# Side-chain chemistry at the surface of a DUF4265 domain

The chosen site on this DUF4265 domain-containing protein from Betaproteobacteria poses a mixed chemical problem. A binder must cover aromatic side chains, meet the polar backbone of a strand and accommodate a loop carrying both positive and negative charges. All structures and effects on binding described here are a model's predictions, not measurements.

Target sequence: MEERTELAAHHHVGVAVDGATAGGVELVPAQPQTDGNWLLLRSPLYALQLAAGDTIRLADNEAGAFEVIARGGNVAVHFFLAESESDDLQATASAVNRLAPEIARLGGRLDGQTAGLIVYTVPVKAGFSAIENVLAAAVSEFPGAQWQYANVYDTTTGEPLRWWE

Starting design, a 76-residue minibinder: MSEVERIVKQLEKLLELIKTKSEEERKAYLRRWLRSQFPRARKEAEDFIEENKLEDKPIEYVEKYIKYLKKEYLGQ

A model of the two together, with the target as the first chain:
């Protein structure tokens, strides 16, 4: 029996987007686990505090509230093109193609994109300095671009998450 | 809680954490904090570092930036 990624891609879970009082929920590809938990297969485009490889448990209230049960060892990076390109699918695709070799050198991958926004997943073992150097160079190449970590601070408590330590 | 109050809370927790760390680790924690901020908040934080020449002084930076934010935005 062949293991196929297409089976993993059939499930999605709704996770709360920061400030989700209006029901802001993002559907994220996930794989069910034997104990009722979910393995995230991709880092979310909008939801914070999460990355691909994390195992989560969902509250049963449709609001997308979650608890992280285990970390998968990945850092999620959000890369934003300049505001003038924030609705430009072609500019976004070009940036994805241009940055792919550098992200791959970190052991990372593309997990999602929409116009003006790209989400990369990078193993934390690549090292924060290496990630920061690659992304500083990327920003210098794409005038007006910005980037941030999505999962290194707890947005609720304000604590550094420190799961990599 | 306002955005500035949240940022001050984050910085107070960061300060407590980095006081126990080596200088190299202090700088690494500060860089990760900066890179967890939305662009406008990060720009203001980085401008404060540059204007006050605090690039190599993470403890002094965090202490002074907390005081600045409290005075400038929170009336303290």
């Amino acid at each position: 029996m062949e293991e196929r990624t297409e089976l993993a891609a059939h499930h999605h879970v709704g996770v709360a987007v920061d400030g989700a009082t209006a029901g802001g929920v993002e559907l994220v590809p996930a794989q069910p686990q034997t104990d009722g938990n979910w393995l995230l297969l991709r880092s979310p485009l909008y939801a914070l505090q999460l990355a691909a490889g994390d195992t989560i448990r969902l509250a049963d209230n449709e609001a997308g509230a979650f608890e992280v049960i285990a970390r998968g060892g990945n850092v999620a990076v959000h890369f934003f093109l300049a505001e003038s390109e924030s609705d430009d699918l072609q500019a976004t695709a070009s940036a994805v193609n241009r940055l792919a070799p550098e992200i791959a050198r970190l052991g990372g991958r593309l997990d999602g994109q929409t116009a003006g926004l790209i989400v990369y997943t990078v193993p934390v073992k690549a090292g924060f300095s290496a990630i920061e150097n690659v992304l500083a160079a990327a920003v210098s190449e794409f005038p007006g671009a910005q980037w941030q970590y999505a999962n290194v601070y707890d947005t609720t408590t304000g604590e550094p998450l420190r799961w990599w330590e | 809680m306002s955005e500035v109050e949240r940022i001050v809370k984050q910085l107070e927790k960061l300060l407590e954490l980095i006081k126990t760390k080596s200088e190299e680790e202090r700088k690494a924690y500060l860089r990760r904090w900066l890179r967890s901020q939305f662009p406008r908040a990060r720009k203001e934080a980085e401008d404060f570092i540059e204007e006050n020449k605090l690039e190599d002084k993470p403890i002094e930076y965090v202490e002074k930036y907390i005081k600045y934010l409290k005075k400038e935005y929170l009336g303290q």

Each step alters the current lead, the best design so far, which stays in place unless a variant surpasses it. Changes always refer to the binder, and three-letter residue names refer to the target unless marked otherwise.

## The aromatic patch and the adjoining strand

The first step changes leucine 14 to phenylalanine, tyrosine 29 to phenylalanine and arginine 32 to histidine. Predicted target engagement falls sharply, and the model cannot place the binder reliably. In the starting design, the second helix donates a hydrogen bond from position 29 to Glu165 and lays arginine 32 against Phe128, Tyr149 and Trp164. Phenylalanine lacks the hydroxyl and histidine has less reach, but their effects cannot be separated from that of enlarging position 14.

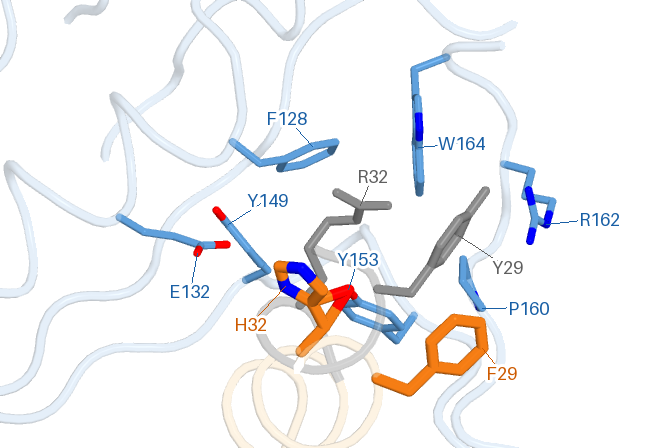
Arginine 32 to histidine and tyrosine 29 to phenylalanine near Phe128, Tyr149 and Trp164, with old side chains gray, new ones orange and target residues blue. The close-ups each come from a single predicted structure, whose polar contacts are dashed; some don't hold up in repeat predictions, and the text doesn't count them.

Per the model, arginine 35 to methionine with arginine 42 to leucine probably leaves recognition intact, and the lead stands. Methionine still lies against Trp147 and Tyr149 and keeps the main-chain hydrogen bond with Tyr149. The side-chain bonds to the Trp147 backbone and Gln146 disappear, as does the salt bridge from binder Arg31 to Glu132, suggesting that these polar links are dispensable here.

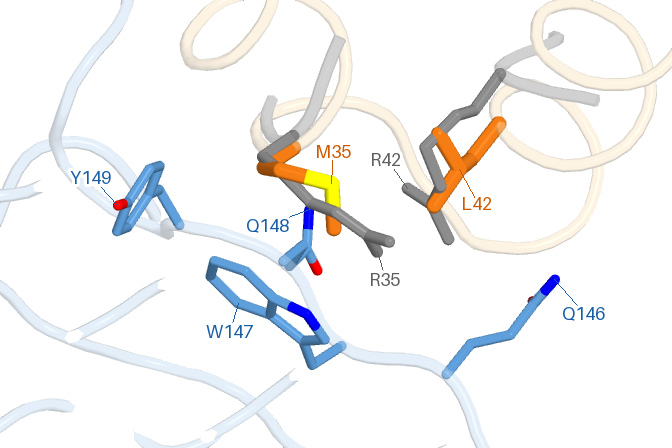
Arginine 35 to methionine and arginine 42 to leucine beside Gln146, Trp147 and Tyr149.

Changing leucine 14 to valine and arginine 35 to valine likely gives a far poorer binder, with no dependable docking arrangement. Position 14, in the first helix, only grazes Tyr153 in the lead. Valine is short and branches near the backbone, so it might weaken either helix or cover Trp147 and Tyr149 poorly.

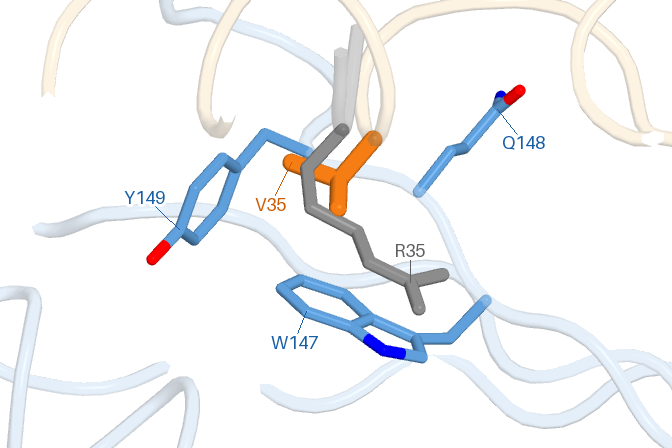
Arginine 35 to valine beside Trp147, Gln148 and Tyr149.

With arginine 35 to histidine and phenylalanine 38 to arginine, predicted engagement improves, and both changes enter the lead. Histidine gives up the bond to the Trp147 backbone but keeps the contacts with Trp147 and Tyr149, whose rings may suit its flat shape. The new loop arginine merely brushes Leu48 and Gln148. Neither change can be credited alone.

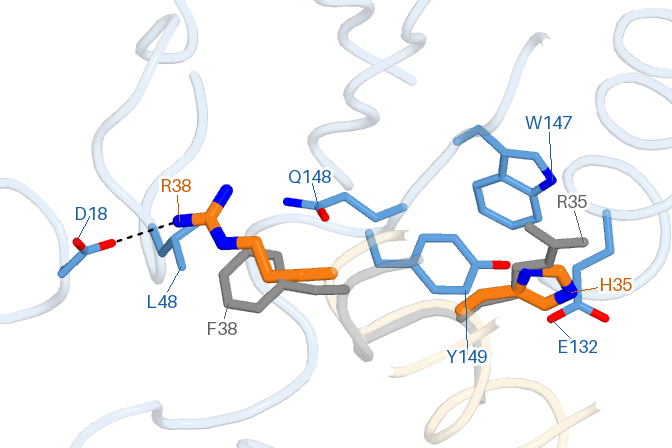
Arginine 35 to histidine and phenylalanine 38 to arginine near Leu48, Trp147, Gln148 and Tyr149.

Arginine 32 to valine with histidine 35 to phenylalanine probably impairs recognition severely in the model. Valine retains Phe128, Tyr149 and Val152 as neighbors, while phenylalanine adds Glu132 to the existing partners. The contacts do not explain the loss, although a nonpolar ring against a carboxylate could be costly.

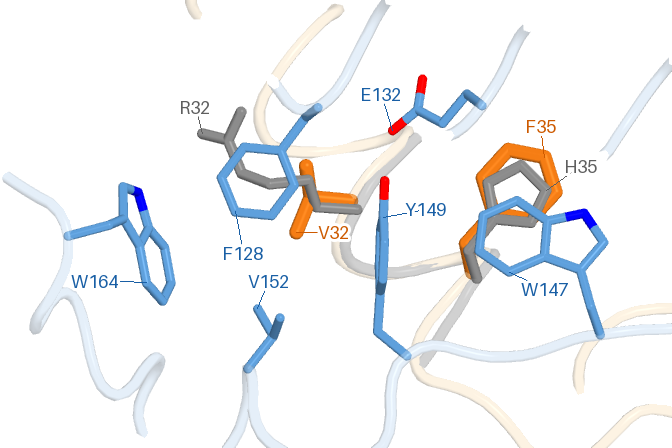
Arginine 32 to valine and histidine 35 to phenylalanine among Phe128, Glu132, Trp147 and Tyr149.

The next step combines tryptophan 33 to phenylalanine, histidine 35 to alanine and arginine 38 to isoleucine, and is expected to bind less well than the current lead. Position 33 still meets Tyr153 and position 35 still meets Trp147 and Tyr149, while position 38 loses its faint touch on Leu48. Smaller side chains may cover much the same partners less completely.

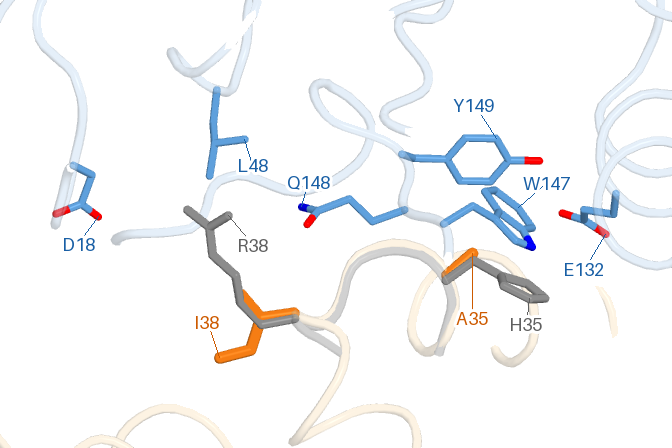
Histidine 35 to alanine and arginine 38 to isoleucine near Leu48, Trp147 and Tyr149.

## The charged loop and its neighbors

For tyrosine 29 to glutamate, the computed engagement is improved, and this variant becomes the current lead. The hydrogen bond to Glu165 gives way to a salt bridge with Arg162. That pairing apparently outweighs the glutamate's closeness to Glu165, and it may offset the positive charge of binder Arg32, which now sits near Arg162 and loses contact with Tyr149.

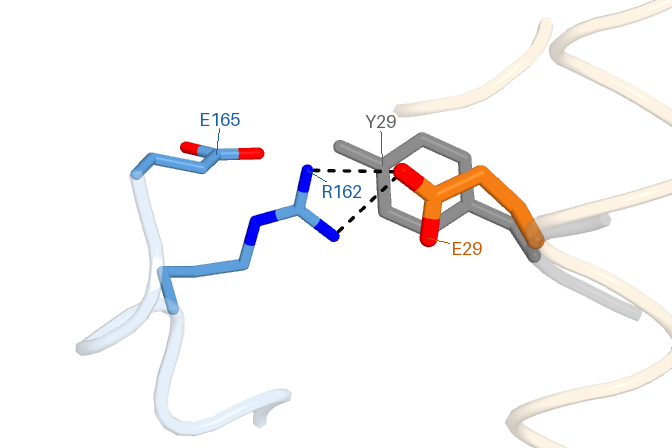
Tyrosine 29 to glutamate beside Arg162 and Glu165.

Arginine 32 to valine, now made alone, probably impairs recognition according to the model. Valine removes the like-charge pairing with Arg162 and touches Phe128 and Tyr149, but loses Val152. The long arginine side chain thus seems worth its electrostatic cost.

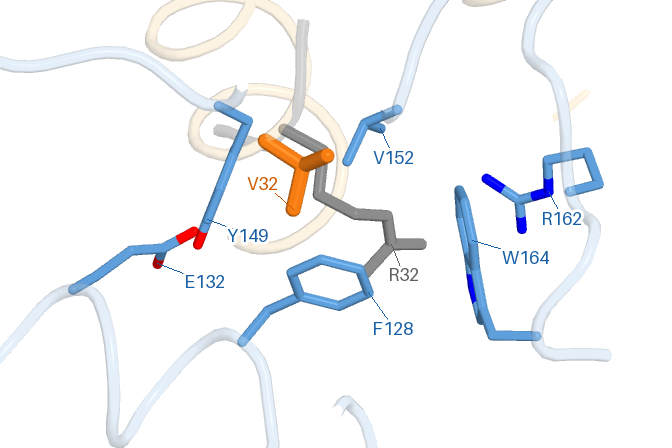
Arginine 32 to valine near Phe128, Tyr149, Val152 and Arg162.

Leucine 17 to alanine, glutamate 29 to glutamine and arginine 32 to glycine together likely make a much poorer binder, whose placement is uncertain. Glutamine cannot form the salt bridge with Arg162, and glycine offers nothing to Phe128 or Val152 while tending to loosen helices. The original leucine only skims Arg162.

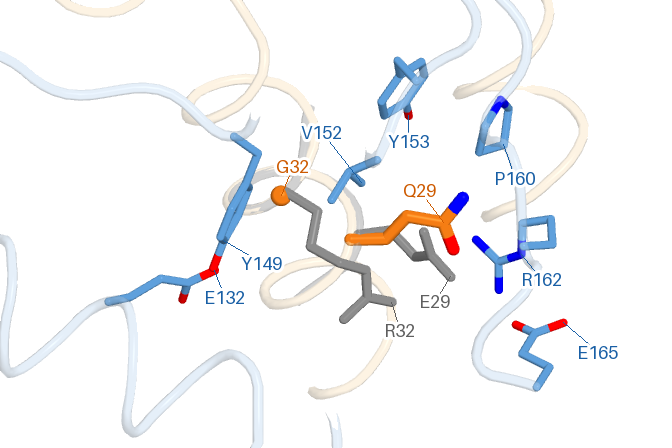
Arginine 32 to glycine and glutamate 29 to glutamine near Val152, Arg162 and Glu165, with the variant laid onto the earlier design's pose.

With arginine 32 to glutamate and glutamine 37 to glutamate, predicted engagement is greatly reduced, and no trustworthy complex emerges. An acid at position 32 might complement Arg162, but it would also face the nonpolar Phe128 and Val152, with Glu132 nearby. Position 37, in a loop, has only marginal contact with Gln148 in the lead.

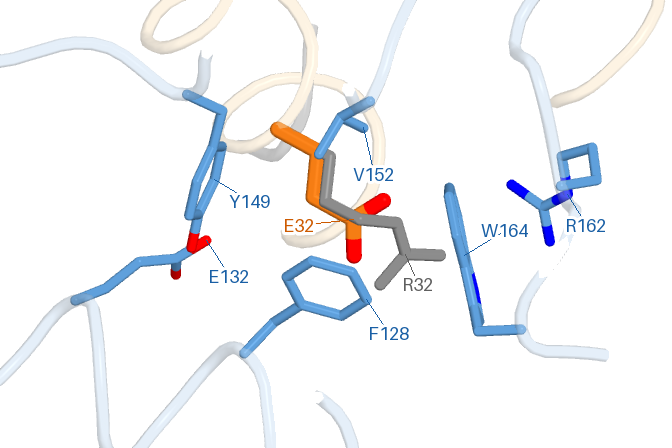
Arginine 32 to glutamate near Phe128, Glu132, Val152 and Arg162.

Per the model, leucine 17 to isoleucine, serine 22 to aspartate and tryptophan 33 to glutamine probably enhance recognition, and all three are carried forward. Isoleucine rests against Pro160, a natural nonpolar partner, where leucine only skimmed Arg162. Glutamine preserves the contact with Tyr153, which binder Gln10 now joins, although binder Arg42 loses a hydrogen bond to the Trp147 backbone. Position 22 has no persistent partner before or after. The gain belongs to the set as a whole.

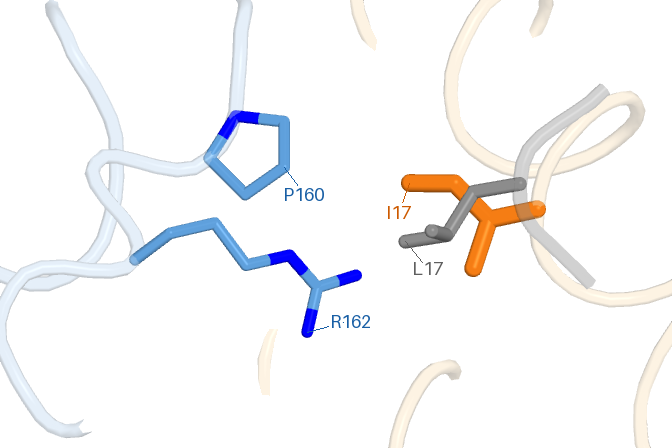
Leucine 17 to isoleucine beside Pro160 and Arg162.

Changing leucine 14 to methionine, glutamate 29 to serine and arginine 32 to aspartate likely yields a far poorer binder, and the pose moves. Aspartate leaves Phe128 and Val152 for Pro160 and a hydrogen bond with Tyr153, while positions 14 and 29 make no lasting contact. Binder Gln10 finds new bonds to the Thr155 and Thr156 backbone, but these apparently cannot replace the lost nonpolar contacts and the Arg162 salt bridge.

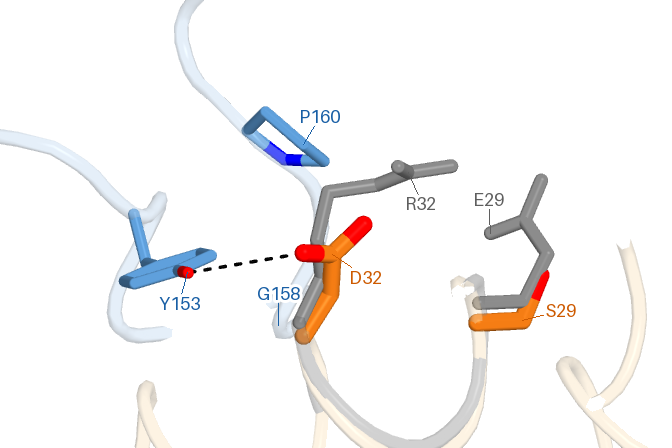
Arginine 32 to aspartate and glutamate 29 to serine near Tyr153, Gly158 and Pro160, with the old binder laid onto the new pose.

## The strand and its flanks

For glutamine 33 to phenylalanine, histidine 35 to alanine and serine 36 to glycine, computed engagement drops steeply. Positions 33 and 35 keep their partners, but glycine loses serine's contact with Tyr153, and binder Arg42 releases Gln146. A new salt bridge from binder Arg38 to Asp18 does not compensate. Trimming two adjacent side chains plausibly leaves the helix less snug against the target.

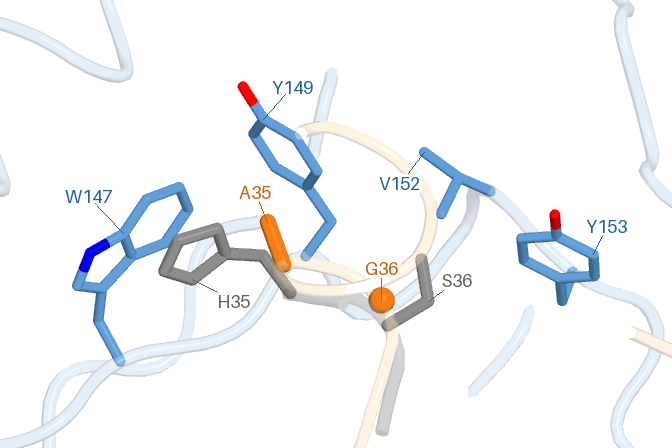
Histidine 35 to alanine and serine 36 to glycine beside Trp147, Tyr149 and Tyr153.

Arginine 31 to histidine with histidine 35 to valine probably impairs recognition greatly in the model. The salt bridge to Glu132 becomes a hydrogen bond, and binder Arg42 again releases Gln146. Both links were lost earlier with little effect, which casts suspicion on the valine, although it keeps its contacts with Trp147 and Tyr149.

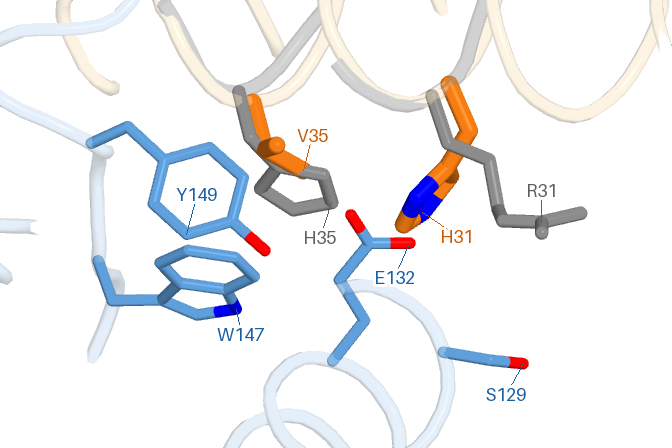
Histidine 35 to valine and arginine 31 to histidine near Glu132, Trp147 and Tyr149.

Proline 39 to leucine, in the third helix, likely gives a poorer binder than the current lead. Leucine meets the same Phe80 and Gln146, and binder Arg42 regains its bond to the Trp147 backbone, so the contacts leave the loss unexplained. Proline's rigidity may help to start this helix.

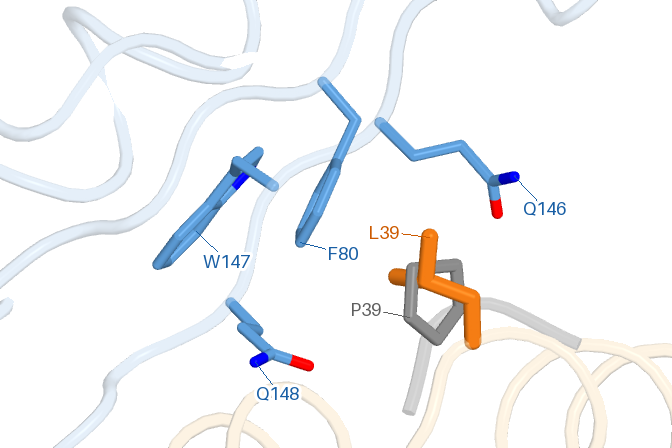
Proline 39 to leucine beside Phe80, Gln146 and Trp147.

## The assembled interface

The best design overall carries isoleucine 17, aspartate 22, glutamate 29, glutamine 33, histidine 35 and arginine 38. It is predicted to bind far better than the starting design, and its interface is modelled with confidence.

Final sequence: MSEVERIVKQLEKLLEIIKTKDEEERKAELRRQLHSQRPRARKEAEDFIEENKLEDKPIEYVEKYIKYLKKEYLGQ

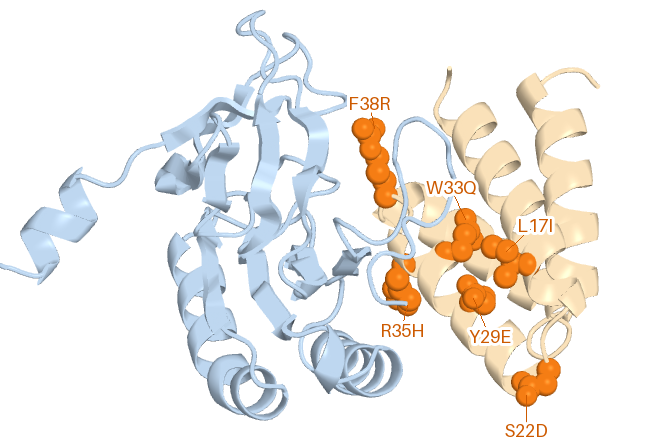
The whole final complex, with the target pale blue, the binder pale orange and side chains that differ from the start as orange spheres.

The predictions favor an interface centered on the binder's second helix. Position 29 prefers glutamate opposite Arg162, the only gain traced to a single change. Position 32 favors arginine lying across Phe128 and Val152, and every variant replacing it fares worse. Position 35 suits histidine, or a long unbranched side chain, against Trp147 and Tyr149, with its main chain bonded to Tyr149.

Around this center, glutamine 33 and serine 36 meet Tyr153, isoleucine 17 covers Pro160, and proline 39 lies against Phe80 and Gln146. Lysine 13 and arginine 31 pair with Glu159 and Glu132. The predictions argue against short or acidic residues at position 32 and against replacing proline 39 with leucine. More tentatively, since these changes never come alone, they disfavor alanine, valine or phenylalanine at position 35, glycine at position 36 and replacement of leucine 14.